The target is a bacterial protein containing a Knr4/Smi1-like domain. Its binding site combines a helical face rich in aromatic residues with nearby strands and loops that carry several acidic side chains. The binder is an antibody Fv, made of a heavy (VH) and a light (VL) variable domain. Every structure and binding outcome here comes from computation, with nothing measured.

Target sequence: MKPRGMDYIEKASRKYGGALSLHPPYEGPEDGRVPEELYSVLRVSDGVSETMNAPGGGETEIAWIIYTHEMILRWSSFYNENYGVCGAVFSDDGADCVYILKYDGTVACFDCAYNEEFKTAESLSDFFL

Starting design: VH: QVQLLESGAVLARPGTSVKISCKASGFNVTNYVIHWVKQRPGQGLEWIGGNFLYFDLTMYDPKFQGRVTITADTSTSTVFMELSSLRSEDTAVYYCARGLKIILQYWGQGTLVTVSS VL: DIQMTQSPSSLSASVGDRVTITCKASQDIRDKLSWYQQKPEKAPKSLIYYAGRLADGVPSRFSGSGSGTDYTLTISSLQPEDFATYYCLQYRFRPSTFGGGTKVEIK

This is the structural model for those sequences.
């Protein structure tokens, strides 16, 4: 049985179609603010980013499909403190919408341009379909 | 209500520096990206850079890297853009604009910088 | 940098006309495109973001469409206050880049 986190990464690869970059696994302690489902990914890759070749060589990150452990904590704190958002902020749409894994396992989108939160998927697995 | 108020027009000589202010009201300036946009007379818009104070991030278009410095004073809710080694092609209106990240929803009135001898 | 090719550079139209403006990106920008309106000697005003979502307070005669590299701003029935210059902005890639602008003039 392959790790559940690899299944999420494979689904993201099909959904987003860009070159995905994996990162060294997160090997630190778990934080109670971050749901287990996200650790299944983080233990395989500490964040999953979309990259492309930059002019002049090398790669540059153009989006985060799944944030790193540190980013999840920092963005979750930011949106909780400033907008009252509850849950783990694990991704964004490259603009003002962030994606939140709620404690009940559903995924919400919070659009700070309109200060609106709405459910967008029944689970993290469904979010990547 | 969200407002961005820029400092007044500047007449400057080549080789000098200018520092433009953008005073924010109606929101916490640390929680949004403040962008800077250049517009030469009769020409289009050009993004210069931005600053997201909450994360201590400053971003510049490589074309402006090294001559532009974006800073802030959170106690006065003011963001600054300093442009050094002024040239005639720096004659332009400079706008500050607020996005949370990238979408520029609110704009300052613009600051005209004129560089002439 | 991602080039944004905006066309036409100018057009003349009458009140009530349907106006269409296009932006073409040099690479797929995945709907990360906004539209701005600028009147002479004024700051730009946000019209549309995420290719097709109207900004707050923007009249419904404005609409945006497109995907991938090709995007369109449409004004369904041009009004006197709509004579202005329009710019697109891509925000998928850094640095963000504007199109060259389309000046909409009274015929």
């Amino acid at each position: 049985m392959k790790p559940r986190g690899m299944d999420y990464i494979e689904k993201a690869s099909r959904k987003y179609g860009g070159a995905l970059s994996l990162h060294p696994p997160y090997e630190g302690p778990e934080d109670g603010r971050v749901p287990e489902e996200l650790y299944s990914v983080l233990r395989v890759s500490d964040g999953v980013s979309e990259t492309m070749n930059a002019p002049g060589g090398g790669e540059t990150e153009i989006a985060w499909i799944i944030y790193t452990h540190e980013m999840i904590l920092r963005w979750s704190s930011f949106y909780n403190e400033n907008y009252g958002v509850c849950g783990a902020v694990f991704s964004d749409d490259g603009a003002d919408c962030v994606y939140i894994l709620k404690y009940d396992g559903t995924v919400a989108c919070f659009d700070c341009a309109y200060n609106e939160e709405f459910k967008t998927a029944e689970s993290l697995s469904d979010f990547f379909l | 209500q969200v407002q961005l108020l820029e400092s007044g027009a500047v007449l400057a000589r080549p080789g000098t520096s200018v520092k433009i202010s953008c005073k924010a009201s109606g929101f916490n300036v640390t929680n949004y990206v403040i962008h800077w946009v250049k517009q030469r007379p009769g020409q289009g818009l050009e993004w210069i850079g931005g600053n997201f104070l909450y994360f201590d991030l400053t971003m510049y278009d490589p074309k402006f890297q090294g001559r532009v410095t974006i800073t802030a004073d959170t106690s006065t809710s003011t963001v600054f853009m300093e442009l050094s080694s002024l040239r005639s092609e720096d004659t332009a209106v400079y706008y500050c604009a607020r996005g949370l990240k990238i979408i520029l929803q609110y704009w300052g009135q613009g600051t005209l910088v004129t560089v002439s001898s | 940098d991602i080039q944004m090719t905006q066309s036409p550079s100018s057009l003349s139209a009458s009140v009530g006309d349907r106006v269409t403006i296009t932006c073409k990106a040099s690479q797929d920008i995945r709907d990360k495109l906004s539209w701005y309106q600028q009147k002479p000697e004024k700051a730009p005003k946000s019209l549309i973001y995420y290719a097709g979502r109207l900004a707050d307070g923007v009249p419904s005669r404005f609409s945006g469409s497109g995907s991938g590299t090709d995007y369109t701003l449409t004004i369904s029935s041009l009004q006197p206050e709509d004579f202005a210059t329009y710019y697109c902005l891509q925000y998928r890639f850094r640095p963000s880049t504007f199109g060259g602008g389309t000046k909409v003039e009274i015929k």

Numbering runs sequentially along each chain and follows no antibody scheme. Binder residues are marked VH or VL; all others belong to the target.

In the starting model, CDR-H1 and CDR-H2 meet the helical face around target Trp75, Phe78 and Asn82. CDR-H3 reaches the stretch from target Asp92 to Asp96, while VL contacts Glu50, Met52, Ile62, Asp111 and Tyr114. Each mutant is built on, and compared with, the current lead, which is initially the starting design.

## Mutant 1: VH Leu100Asn

Modelling VH Leu100Asn suggests essentially unchanged binding to the target. The CDR-H3 leucine packs against target Phe78, Tyr79, Asp96 and Cys112. Asparagine keeps only Cys112, but adds a hydrogen bond to its backbone, and VL Arg30 picks up a contact with target Tyr16. These gains may offset the lost packing, or the packing may be worth little. The mutation is not kept.

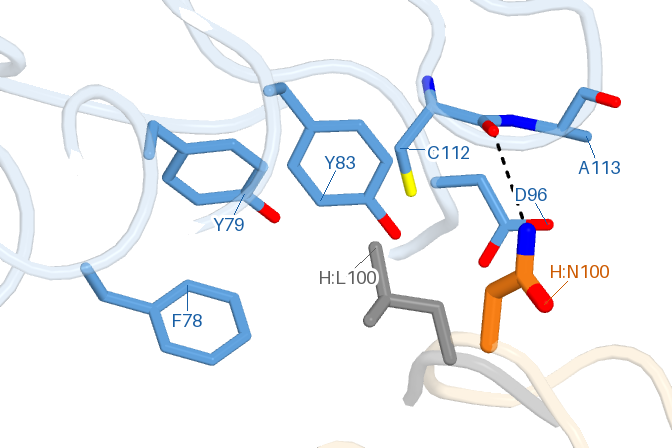
VH Leu100Asn beside target Phe78, Tyr79, Asp96 and Cys112, with the old side chain gray, the new one orange and target residues blue. In every panel, a dashed line is a polar contact in that particular model; the description keeps to bonds found in a majority of the models.

## Mutant 2: VH Phe55Thr

With VH Phe55Thr, recognition of the target is expected to deteriorate sharply. This CDR-H2 phenylalanine lies against target Arg74, Trp75 and Phe78, a surface well suited to a flat, nonpolar ring. The threonine mutant cannot be placed reliably on the target, so its contacts are unknown. Presumably a short, polar side chain cannot cover that surface. VH Phe55 stays.

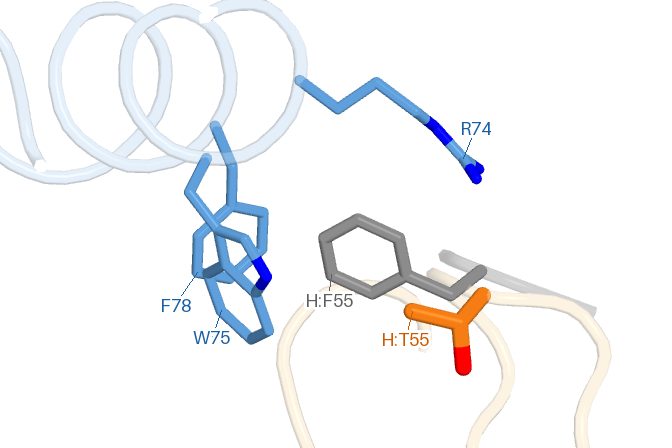
VH Phe55Thr, laid onto the earlier design's pose, with target Arg74, Trp75 and Phe78.

## Mutant 3: VH Asn31Gln

In the computational screen, VH Asn31Gln is predicted to weaken binding. The CDR-H1 asparagine rests on target Phe78 and Asn82 and hydrogen-bonds to the latter. Glutamine offers the same amide one carbon farther out, yet the mutant yields no dependable binding geometry. The extra length may be a poor fit so close to the helix, and the mutation is dropped.

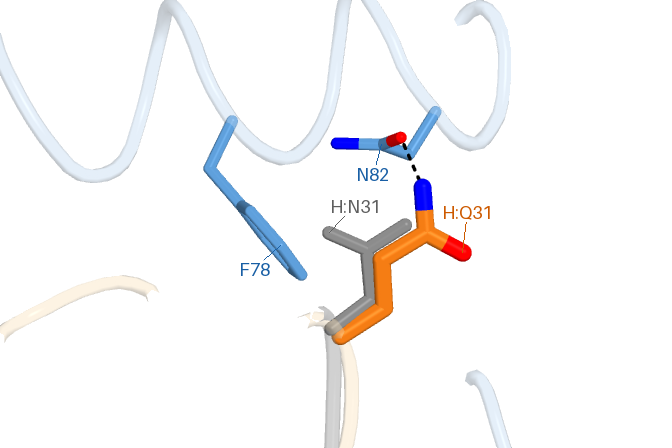
VH Asn31Gln with target Phe78 and Asn82.

## Mutant 4: VL Tyr49Val

For VL Tyr49Val, predicted binding improves relative to the current lead. The tyrosine, a framework residue just before CDR-L2, packs against target Tyr114 and hydrogen-bonds to it. Valine makes no persistent target contact in this model, but its neighbor VL Tyr50 gains a hydrogen bond to the backbone of target Asp96. Removing a bulky ring may let the adjacent loop settle more favorably. This mutant becomes the current lead.

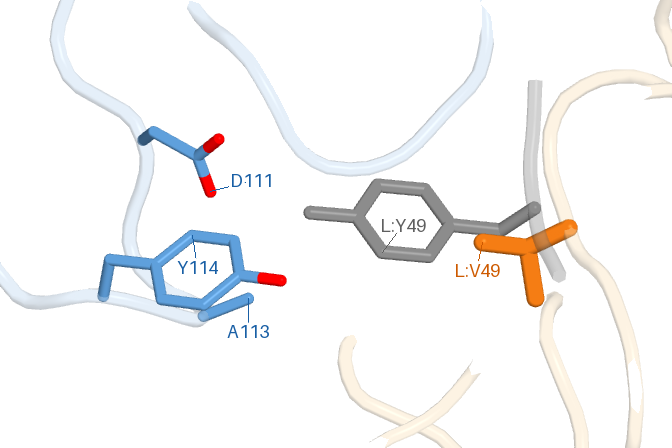
VL Tyr49Val near target Asp111, Ala113 and Tyr114.

## Mutant 5: VH Leu100Ala

Introduced into the binder, VH Leu100Ala gives an improved predicted affinity. In the current lead, the leucine touches target Asp96, Cys112 and Ala113. Alanine retains the last two and gives up Asp96. Together with the neutral asparagine result, this suggests that leucine's bulk is unnecessary, and a methyl group may let CDR-H3 sit more comfortably. The mutation is carried forward with VL Tyr49Val.

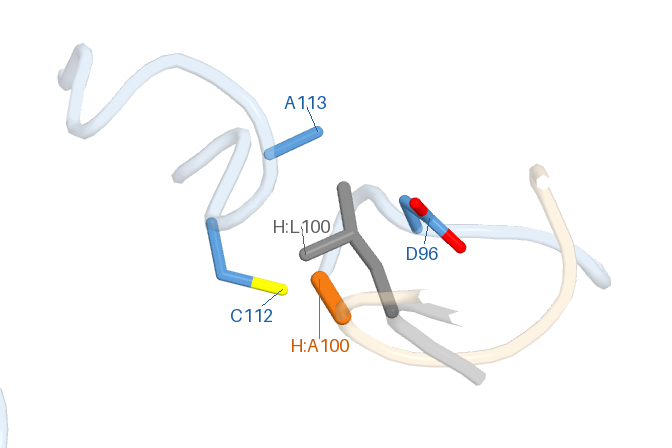
VH Leu100Ala with target Asp96, Cys112 and Ala113.

## Mutant 6: VH Ile102Met

VH Ile102Met outperforms the current lead in predicted binding. The CDR-H3 isoleucine contributes only a hydrogen bond from its backbone to target Asp96. Methionine preserves that bond and also packs against target Ala95, while VL Arg94 gains a hydrogen bond to the backbone of target Gly94. An unbranched, flexible side chain probably follows this loop's surface more easily. The mutation joins the previous two in the current lead.

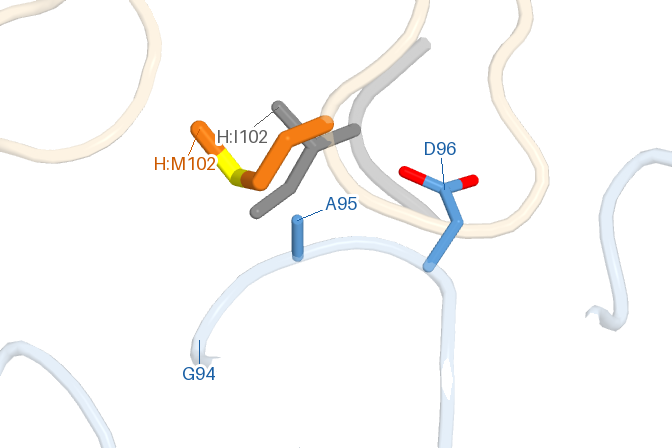
VH Ile102Met with target Gly94, Ala95 and Asp96.

## Mutant 7: VL Arg53Lys

Calculations on VL Arg53Lys suggest poorer binding. In CDR-L2, either side chain forms salt bridges with target Asp111 and Glu116 and packs on Tyr114, so the local contacts do not explain the result. The losses lie elsewhere: VH Lys101 leaves target Cys112, the VH Ile103 backbone loses its hydrogen bond to Asp96, and VL Arg94 loses its bond to Gly94. Arginine's longer reach may support the overall fit, and it is retained.

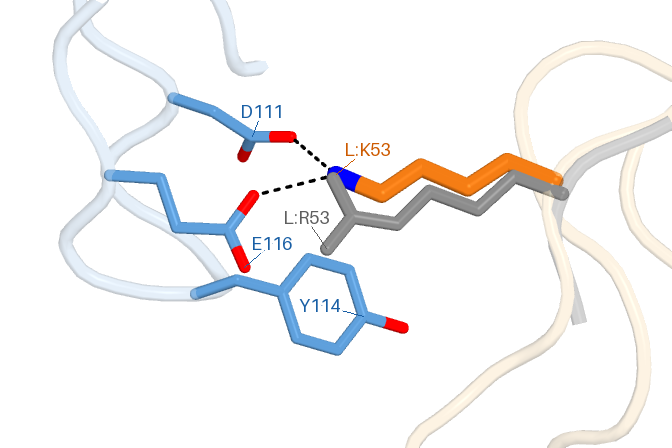
VL Arg53Lys with target Asp111, Tyr114 and Glu116.

## Mutant 8: VL Lys32Asn

If VL Lys32Asn is made, recognition of the target is expected to deteriorate. The CDR-L1 lysine packs against target Asp93 and Ala95, whereas asparagine only hydrogen-bonds to the Asp93 backbone. VH Lys101 gains contact with target Trp75, but VL Tyr50 loses both its packing and its hydrogen bond with Asp93. A long, positive side chain seems better suited to this acidic loop, and the lysine stays.

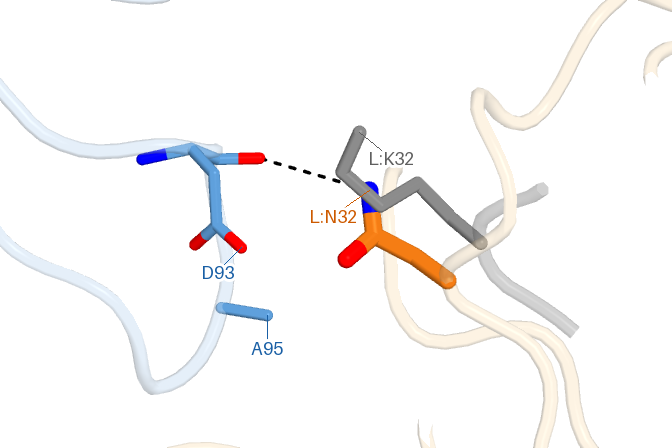
VL Lys32Asn with target Asp93 and Ala95.

## Mutant 9: VH Phe55Lys

VH Phe55Lys is predicted to weaken binding greatly. The ring that covers target Arg74, Trp75 and Phe78 is removed and, as with threonine, no trustworthy pose emerges. Lysine could also be repelled by Arg74, but the simpler inference from both mutants is that this patch needs a broad, nonpolar partner. The current lead is unchanged.

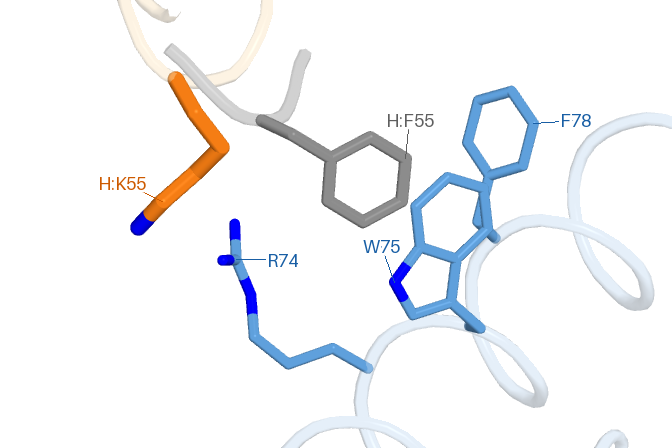
VH Phe55Lys, laid onto the earlier design's pose, with target Arg74, Trp75 and Phe78.

## Mutant 10: VL Arg94Trp

For VL Arg94Trp, predicted binding falls far below that of the current lead. The CDR-L3 arginine hydrogen-bonds to the backbone of target Gly94. Tryptophan instead packs on target Met52 and Ile62, with a backbone-to-backbone hydrogen bond to Asn53, and the binder adopts a different pose. In the current lead, VL Phe93 already covers Met52 and Ile62, so the new contacts may come at the cost of a better arrangement. The mutation is discarded.

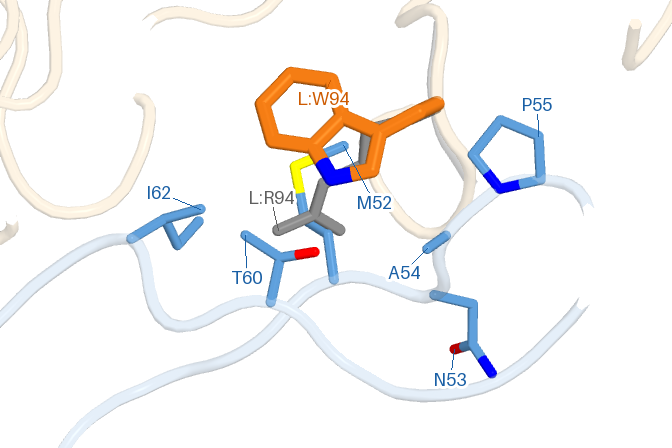
VL Arg94Trp, with the old binder laid onto the new pose, near target Met52, Asn53 and Ile62.

## Mutant 11: VH Thr30Glu

Placed in the binder, VH Thr30Glu leaves the predicted affinity about the same. Neither side chain at this CDR-H1 position makes lasting contact with the target, which probably explains why the added negative charge is tolerated. The current lead keeps its threonine.

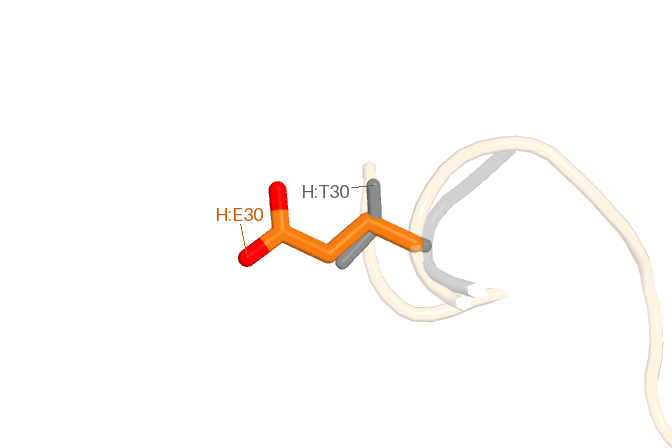
VH Thr30Glu, with no target residue close enough to be drawn.

## Mutant 12: VH Lys101Met

VH Lys101Met underperforms the current lead in predicted binding. The CDR-H3 lysine forms a salt bridge with target Asp92, hydrogen-bonds to the Ala95 backbone and packs on Ala95, Asp96 and Cys112. Its own backbone bonds to Asp96. Methionine keeps that backbone bond and packs on target Trp75, Ala95 and Asp96, while VH Phe52 loses contact with Trp75. Methionine approximates lysine's shape but lacks its charged tip, so the missing salt bridge and Ala95 hydrogen bond are the likely cost. It is not adopted.

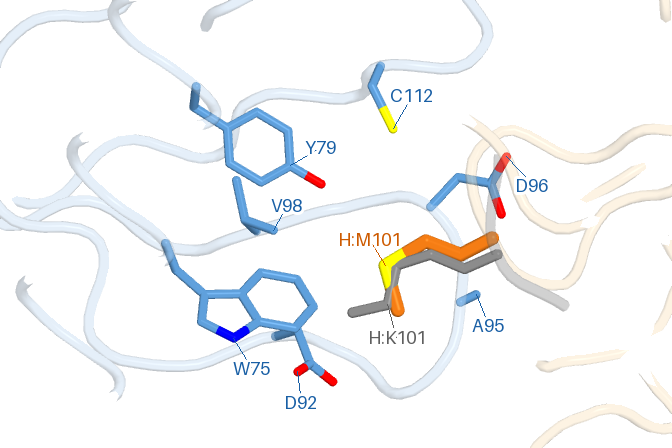
VH Lys101Met with target Trp75, Asp92, Ala95, Asp96 and Cys112.

## Mutant 13: VH Lys101Leu

Modelling VH Lys101Leu points to much poorer binding. Of the lysine's contacts, leucine keeps only the packing on target Ala95 and the backbone bond to Asp96. VH Ala100 and VH Ile103 gain packing on Asp96 and Ala95, respectively, but VL Lys32 leaves Ala95 and VL Arg94 loses its bond to target Gly94. Leucine lacks both the charge and the reach of lysine, which may be why it fares worse than methionine. The lysine is retained.

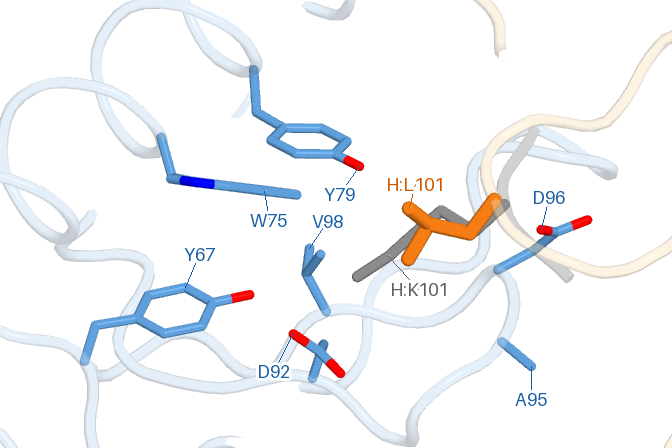
VH Lys101Leu with target Trp75, Asp92, Ala95 and Asp96.

## Mutant 14: VH Lys101Asn

With VH Lys101Asn, recognition of the target is expected to deteriorate severely. Asparagine still hydrogen-bonds to the target Ala95 backbone and packs on Ala95 and Asp96. However, the Asp92 salt bridge, the Cys112 contact and the backbone bond to Asp96 disappear. VL Arg30 and VL Tyr50 also lose hydrogen bonds to target Tyr16 and Asp93, respectively, and VL Lys32 leaves Ala95. Polarity alone appears insufficient: all three replacements lose the salt bridge, and the two shorter ones fare worst. VH Lys101 stays.

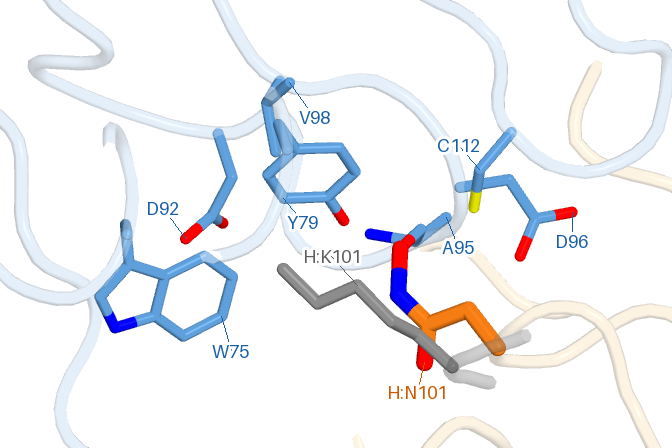
VH Lys101Asn with target Asp92, Ala95, Asp96 and Cys112.

## Mutant 15: VL Ala55Met

The screen predicts that VL Ala55Met weakens binding. At this CDR-L2 position, alanine and methionine both merely graze target Tyr114. The larger side chain gains nothing visible, and the contacts leave the decline unexplained. The mutation is set aside.

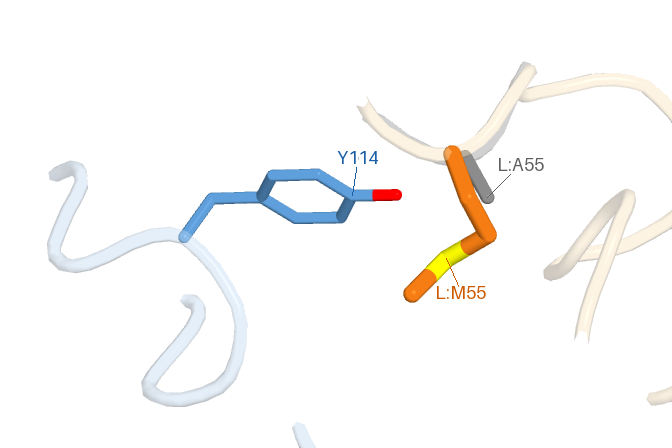
VL Ala55Met with target Tyr114.

## Mutant 16: VH Asn31Lys

For VH Asn31Lys, predicted binding declines relative to the current lead. Like asparagine, lysine packs on target Phe78 and hydrogen-bonds to Asn82, and it adds packing on Asn82. Farther away, VL Tyr50 stops packing on target Asp93 and VL Arg94 loses its bond to Gly94. Since glutamine is also unfavorable, a longer side chain here may disturb how the whole Fv sits. The asparagine is kept.

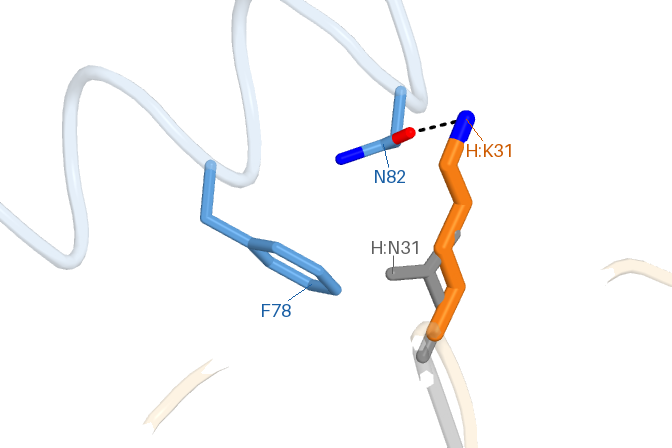
VH Asn31Lys with target Phe78 and Asn82.

## The resulting design

The best design overall is mutant 6, which carries VH Leu100Ala/Ile102Met and VL Tyr49Val. It is predicted to bind far better than the starting design, with moderate confidence in the modelled interface.

Final design: VH: QVQLLESGAVLARPGTSVKISCKASGFNVTNYVIHWVKQRPGQGLEWIGGNFLYFDLTMYDPKFQGRVTITADTSTSTVFMELSSLRSEDTAVYYCARGAKMILQYWGQGTLVTVSS VL: DIQMTQSPSSLSASVGDRVTITCKASQDIRDKLSWYQQKPEKAPKSLIVYAGRLADGVPSRFSGSGSGTDYTLTISSLQPEDFATYYCLQYRFRPSTFGGGTKVEIK

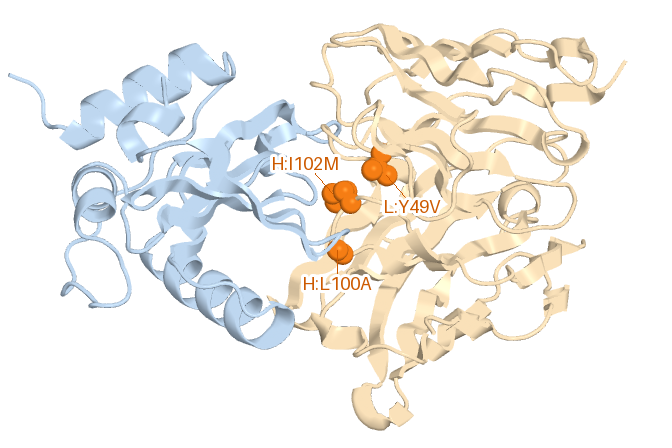
The whole final complex, with the target pale blue, the binder pale orange and side chains that differ from the start shown as orange spheres.

## What this target wants from a binder

On the helical face, the predictions favor an aromatic ring at VH 55 against target Arg74, Trp75 and Phe78, and a short amide at VH 31 beside Asn82.

At the acidic loop, they favor lysine at VH 101, long enough to reach target Asp92, and flexible methionine at VH 102 against Ala95. Backbone hydrogen bonds from VH 101 to 103 engage target Asp96. The long, positive side chains of VL Lys32 and VL Arg94 are preferred around this loop, as is VL Arg53 beside target Asp111 and Glu116. VL Tyr50 on the loop, VL Arg30 and VL Arg92 at target Glu50, and VL Phe93 on Met52 and Ile62 also make modelled contacts, though none is tested by mutation.

Near target Cys112 to Tyr114, the predictions favor small side chains: alanine at VH 100 and VL 55, and valine at VL 49, which does touch Tyr114 in the final model. They argue against removing the charge at VH 101 or the ring at VH 55, lengthening VH 31, or placing tryptophan at VL 94. They also caution against judging a mutation by its own contacts alone, since these can persist while others across the interface are lost.